Student: The target is a bacterial protein containing a PTS EIIA type-4 domain, and the binder is a nanobody, numbered sequentially along its chain.

Target: MKRKFLIGSHGRLASGLQSSIDILAGMGQALETIDAYVDDSDYTSQIDDFIAGVAADEQGLIFTDLLGGSVNQKMVTAVMNSGKDNIFLITNSNLATLLSLVFLKPGEALTKDEIVTVINESQVQLVDLVPETNSEDDFFD

Starting nanobody: QVQLVESGGALVQPGGSLRLSCAASGFGGPFDLVRWYRQAPGKEREWVAGMLSFIRIKSYEDSVKGRFTISRDDARNTVYLQMNSLKPEDTAVYYCNVYQGKDYWGQGTQVTVSS

Co-folded model of the target and the binder:
């Protein structure tokens, strides 16, 4: 089952994420991008075209920058108006989540549970910089 | 020079186990994106398992779930595919794939499951 990917963002975050995915996985050309508000152009037709291009036997994954931001709201509205049930919308997107969802299970659809699992495992994290003590820390004690 | 070498393929009876290895050399550091593929005679190469080293995610094709386990040894730059409860339909040439700037493939290792 073919998966199709769209990234939308305020400014060039979308094309920047595409660039990073290409470097890391060679998959940048599989991603369609919308760098919103970099000029006066109306990007809503690009959203509609992407959604229309997701066939019934395909899966669409849409990524946006900010939950509740204008790009996210327009994507939500467009997906809901389409009536399609084969499109997932992910927001507050980061590189780790995007790379993981693009890379895993090539040629197969992802389930909602699989998407949620990847999201939970790819969260932004605070790195602990405290030196490790000399202990045998067994995670399963 | 970048090189991937698979090993561990053998003839085994149904229900048996094998561990495949993919030794990587010449890479400029740890590789994050690893997959196993297989190709049966007269068929297209198909994805079997994948692992993302930067998060704790492993993924498997449905027919091998619960029987196959992908893993790695960072110190040896080696990826493994542990194959249990082998079936005749698992007969194929198995390839490892690593992406780092481009796709790298090993030469493949033959697994044959027959009585």
């Amino acid at each position: 089952m073919k998966r199709k990917f769209l990234i939308g963002s305020h400014g060039r975050l979308a094309s920047g994420l595409q660039s990073s995915i290409d470097i890391l996985a060679g998959m940048g050309q599989a991603l369609e991008t919308i760098d919103a508000y970099v000029d006066d152009s109306d990007y809503t037709s690009q959203i509609d075209d992407f959604i229309a291009g997701v066939a019934a036997d395909e899966q669409g994954l849409i990524f946006t920058d900010l939950l509740g931001g204008s790009v996210n709201q327009k994507m939500v509205t467009a997906v809901m108006n389409s009536g399609k049930d084969n499109i997932f919308l992910i927001t507050n997107s980061n590189l780790a989540t995007l790379l993981s969802l693009v890379f895993l299970k090539p040629g197969e659809a992802l389930t909602k549970d699989e998407i949620v699992t990847v999201i939970n495992e790819s969260q932004v994290q605070l790195v602990d910089l405290v030196p490790e003590t000399n202990s045998e820390d067994d995670f399963f004690d | 020079q970048v090189q991937l070498v698979e090993s561990g393929g053998a003839l085994v009876q149904p229900g048996g186990s094998l561990r495949l290895s993919c030794a990587a050399s010449g890479f400029g550091g740890p590789f994050d994106l690893v997959r196993w593929y297989r190709q049966a005679p007269g068929k297209e190469r198909e994805w079997v398992a994948g692992m993302l080293s930067f998060i704790r995610i492993k993924s498997y094709e449905d027919s091998v779930k619960g029987r196959f386990t992908i893993s790695r040894d960072d110190a040896r730059n080696t990826v493994y595919l542990q194959m249990n409860s082998l079936k005749p339909e698992d007969t194929a040439v198995y390839y490892c794939n690593v992406y780092q700037g481009k796709d790298y493939w090993g030469q493949g290792t033959q697994v044959t499951v027959s009585s």

Where do they meet?

Tutor: On a largely hydrophobic patch formed by target helices and loops, around L24 to G26 and A96 to E108. All structures and binding outcomes here are computed, not measured.

Student: What about D to K at position 32, in the binder's CDR1? D32 has no steady target contact.

Tutor: That is predicted to boost binding, so it is kept. K32 has no steady contact either, though positive charge may suit this acidic target.

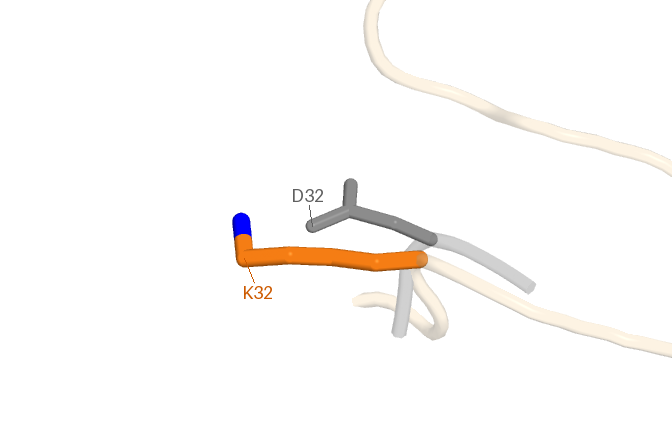
D to K at position 32, with no target residue close enough to draw; close-ups show old side chains gray, new ones orange and target residues blue. In every panel, a dashed line is a polar contact in that particular model; the description keeps to bonds found in a majority of the models.

Student: Next come L to W at position 33, I to L at 55 in CDR2, and Y to W at 99 in CDR3. L33 touches target A25 and F103, I55 touches target S122, and Y99 lies against target L24 to G26, hydrogen-bonding to G26's backbone.

Tutor: Predicted binding diminishes sharply, and no reliable complex emerges. The tryptophans may be too bulky, but no substitution is isolated.

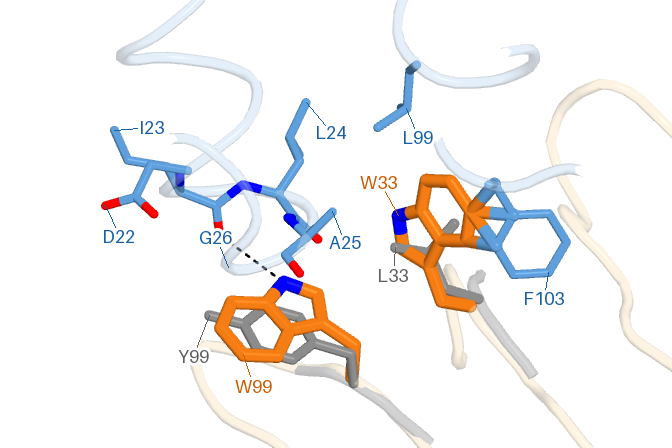
Y to W at position 99 and L to W at 33, near target D22 to G26 and F103.

Student: And L to V at position 33, I to L at 57, Y to F at 99, and Q to I at 100? I57 touches target L104, V118 and E121; Q100 has no steady partner.

Tutor: Together they are predicted to boost binding, and all carry forward. V33 and F99 keep their predecessors' packing, L57 meets target S100 and L104, and I100 stays free. Two hydrogen bonds to the target backbone disappear, so hydrophobic fit may matter more.

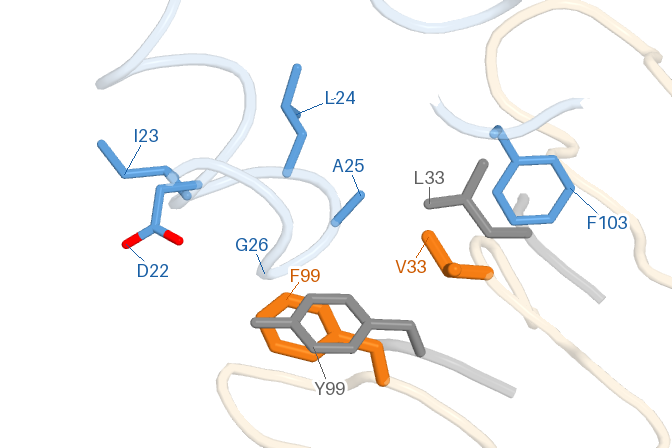
Y to F at position 99 and L to V at 33, near target D22 to G26 and F103.

Student: What about I to L at position 55 alone? I55 now rests on target A96 and S100.

Tutor: It is predicted to boost binding and joins the best design so far. L55 contacts target A96 and L99, which binder F54 also reaches. Leucine branches farther from the backbone, perhaps fitting this helix better.

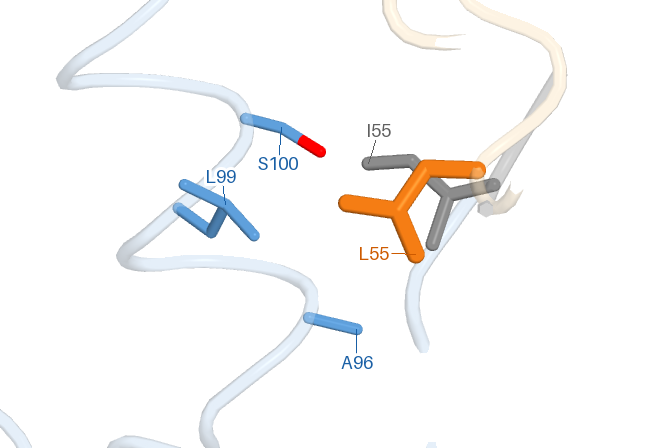
I to L at position 55, beside target A96, L99 and S100.

Student: K to R at position 58? K58 touches F139 in the target's tail and shares a backbone hydrogen bond with F140.

Tutor: Predicted binding is essentially unchanged, so K58 stays. R58 has no steady contact, suggesting the tail contributes little.

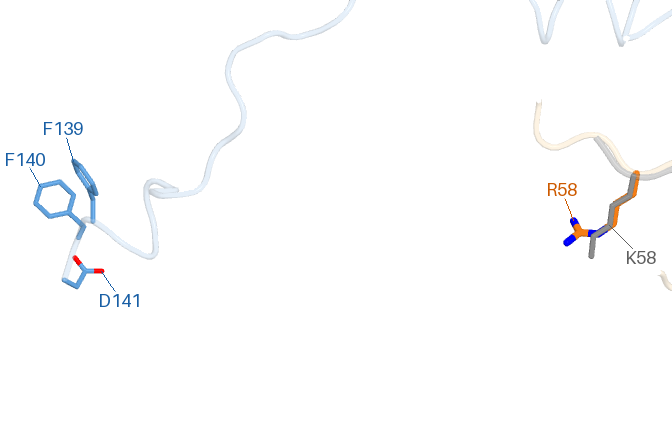
K to R at position 58, near target F139 to D141.

Student: S to K at position 53, where serine also touches target F139?

Tutor: This mutant is predicted to diminish binding. K53 finds no steady partner, and binder F54 loses target L99. Lysine may disturb CDR2, although contacts are also gained elsewhere.

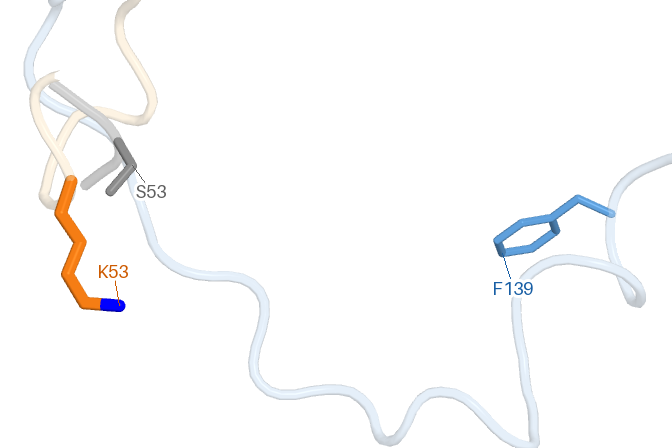
S to K at position 53, near target F139.

Student: How about F to V at position 54, K to R at 58, and K to G at 102? F54 contacts target L24 and L99, K58 holds the tail, and K102 has no steady partner.

Tutor: The trio is predicted to boost binding and is kept. V54 retains target L24, R58 grazes target L104, and G102 stays free. Binder K32 gains a hydrogen bond to target I23's backbone, and framework D62 settles against target E108. The credit can't be divided, though R58 alone was neutral.

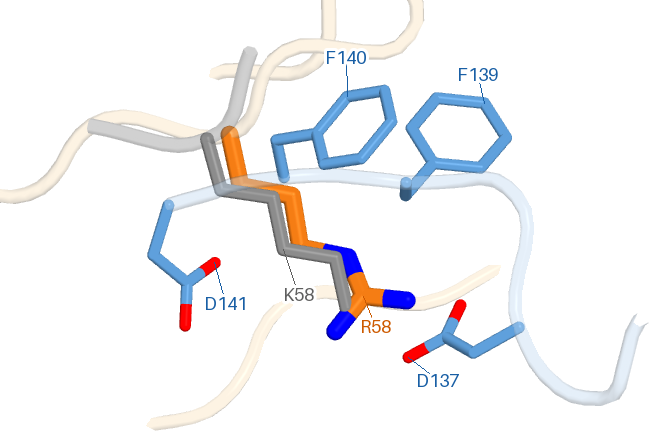
K to R at position 58, near target D137 and F139 to D141.

Student: Then V to A at position 33, R to N at 56, and F to Y at 99? V33 touches target A25, R56 has no steady contact, and F99 covers target A25 and G26.

Tutor: Binding is predicted to diminish. Y99 adds a hydrogen bond to target D22's backbone, but A33 only brushes target F103, N56 stays free, and binder D62 leaves target E108. The lost packing may outweigh the new bond.

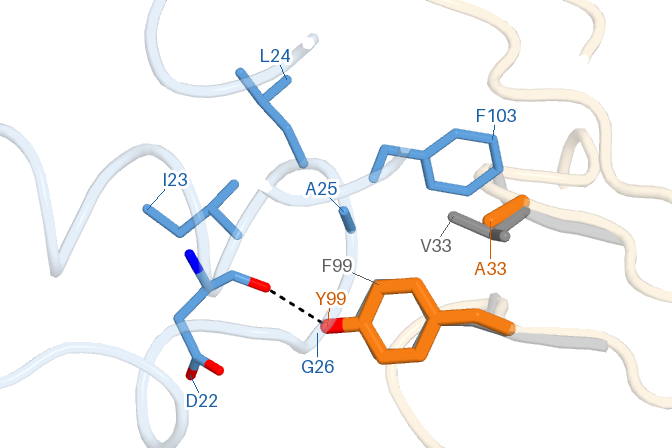
F to Y at position 99 and V to A at 33, near target D22 to G26 and F103.

Student: L to I at position 55? L55 now spans target A96, L99 and S100.

Tutor: The reversal is predicted to diminish binding greatly. I55 keeps only target S100. Both side chains are equally large and hydrophobic, so shape probably decides.

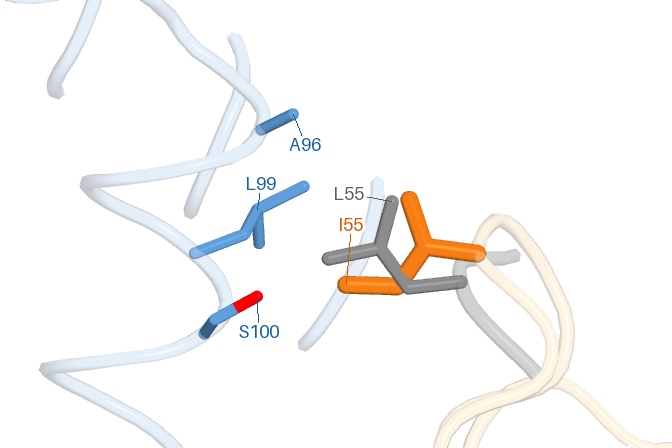
L to I at position 55, beside target A96, L99 and S100.

Student: F to L at position 99, replacing the ring on target A25 and G26?

Tutor: Predicted binding diminishes steeply. The leucine touches only target A25, and binder D62 loses target E108. A flat ring probably covers the exposed backbone at glycine better.

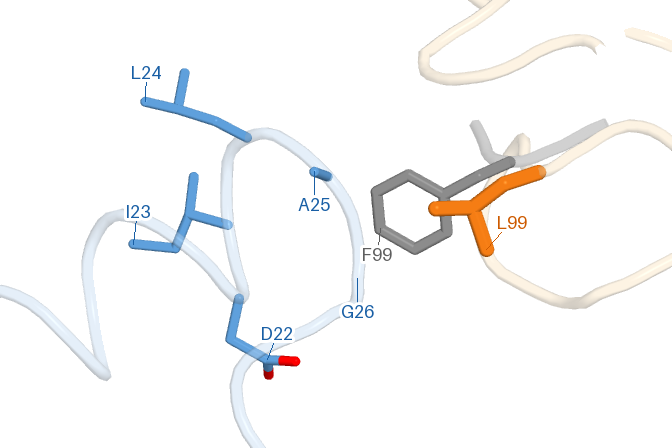
F to L at position 99, beside target D22 to G26.

Student: What about L to F at position 52, S to Y at 59, and F to N at 99? Besides F99's contacts, L52 touches target L99 and F103, while S59 meets target F103 and L104 and hydrogen-bonds to K105's backbone.

Tutor: They are predicted to diminish binding severely, leaving no dependable placement. Two new rings might crowd target F103 while the ring over target G26 is lost.

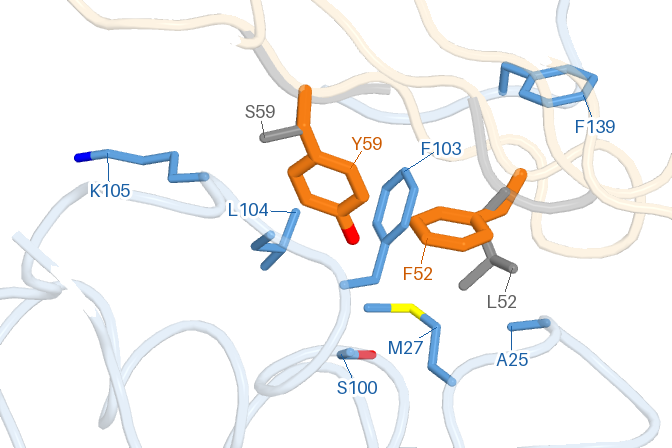
S to Y at position 59 and L to F at 52, overlaid on the earlier pose near target F103 to K105.

Student: G to I at position 50? The glycine just grazes target F103.

Tutor: That is predicted to diminish binding substantially. I50 reaches target F103 and P106, but binder L57 loses target S100 and binder D62 stops packing against target E108. The added bulk may wedge the surfaces apart.

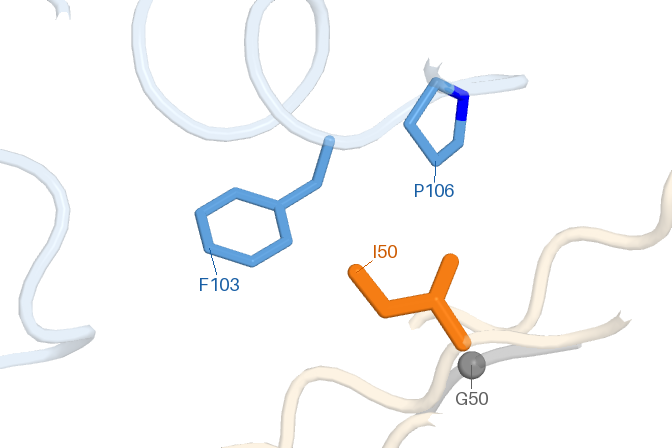
G to I at position 50, beside target F103 and P106.

Student: And G to Y at position 50, L to Y at 52, and L to Q at 55? The old residues together touch target A96, L99, S100 and F103.

Tutor: Predicted binding diminishes drastically, with no trustworthy arrangement. Crowding and added polarity on a hydrophobic helix are both plausible causes.

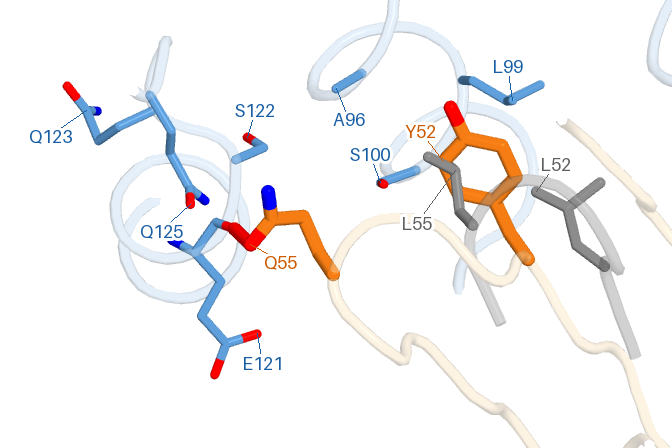
L to Y at position 52 and L to Q at 55, near target A96, L99 and S100.

Student: V to L at position 33, L to R at 55, and R to I at 58? V33 touches target A25, L55 the A96 helix, and R58 just reaches target L104.

Tutor: This set is predicted to diminish binding greatly. Yet L33 adds target F103, and R55 keeps target A96 and L99 while hydrogen-bonding to S100, S122 and E121's backbone. I58 has no steady contact. Partly burying arginine's charge may cost more than those bonds repay.

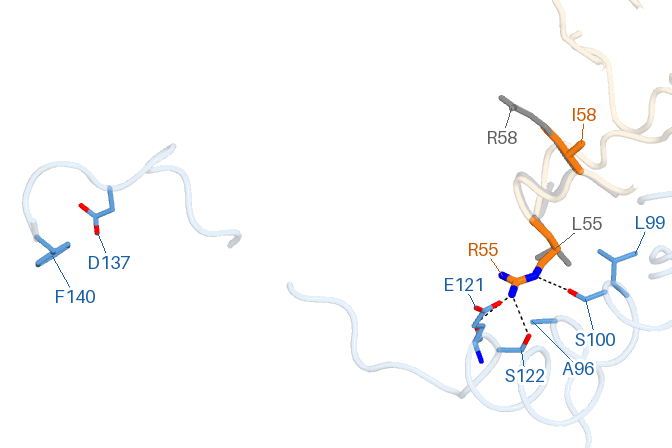
L to R at position 55 and R to I at 58, near target A96, L99, S100, E121 and S122.

Student: How about V to I at position 54, L to F at 57, R to V at 58, and F to H at 99? The old residues touch, respectively, target L24, S100 with F103, L104 lightly, and A25 with G26.

Tutor: Binding is predicted to diminish sharply. I54 scarcely reaches target L24, V58 is free, and binder K32 loses its hydrogen bond. However, F57 adds target L104, and H99 keeps the packing and hydrogen-bonds to target G26, so contacts don't fully explain the drop.

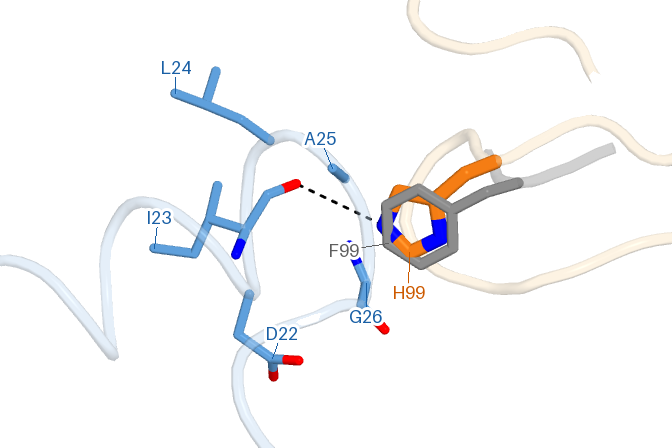
F to H at position 99, beside target D22 to G26.

Student: K to I at position 32, R to Q at 35, L to P at 52, and L to N at 55? K32 bonds to target I23, R35 skims target A25 and M27, and both leucines lie on the A96 helix.

Tutor: Predicted binding diminishes heavily, and no convincing complex forms. Losing both leucines likely strips away central packing, and proline could distort CDR2.

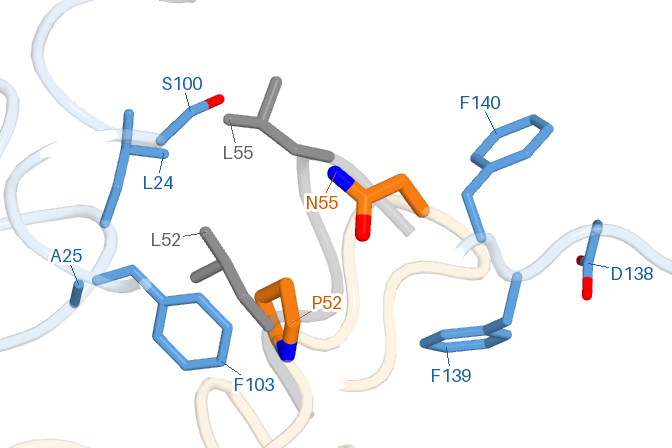
L to N at position 55 and L to P at 52, overlaid on the earlier pose near target L24, A25, S100 and F103.

Student: F to N at position 99 alone, over target A25 and G26?

Tutor: It is predicted to diminish binding greatly. N99 hardly reaches either residue, and binder D62 loses target E108, despite a new salt bridge between binder R58 and target D141. A small polar group apparently can't replace the ring.

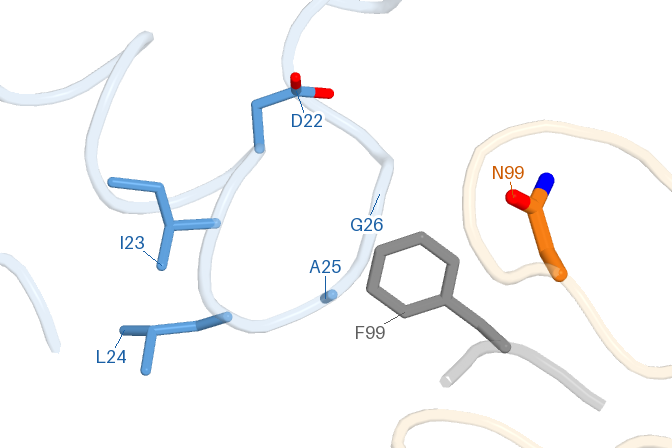
F to N at position 99, beside target D22 to G26.

Student: Which design is best overall?

Tutor: The mutant that introduces V54, R58 and G102, while carrying K32, V33, L55, L57, F99 and I100. Its modelled interface is confident, and its predicted binding far exceeds the start's.

Final nanobody: QVQLVESGGALVQPGGSLRLSCAASGFGGPFKVVRWYRQAPGKEREWVAGMLSVLRLRSYEDSVKGRFTISRDDARNTVYLQMNSLKPEDTAVYYCNVFIGGDYWGQGTQVTVSS

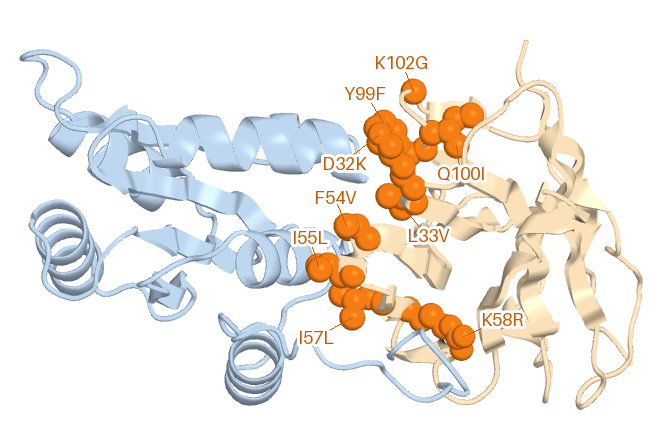
The final complex, target pale blue and binder pale orange, with side chains that differ from the start as orange spheres.

Student: So what does this target want?

Tutor: The predictions favor closely fitting hydrophobic side chains. The clearest evidence is for binder L55 against target A96, L99 and S100, binder F99 over target A25 and G26, and glycine at binder position 50 beside target F103. Lysine also beats aspartate at binder position 32.

Less directly, they support binder V33 and V54 against target A25 and L24, and binder L52, L57 and S59 around target F103. Binder W47 and D62 engage the target's K105 loop, with D62 forming a salt bridge to K105.

They disfavor bulk at binder position 50, lysine at 53, isoleucine at 55, losing the ring at 99, and trading hydrophobic fit for extra hydrogen bonds.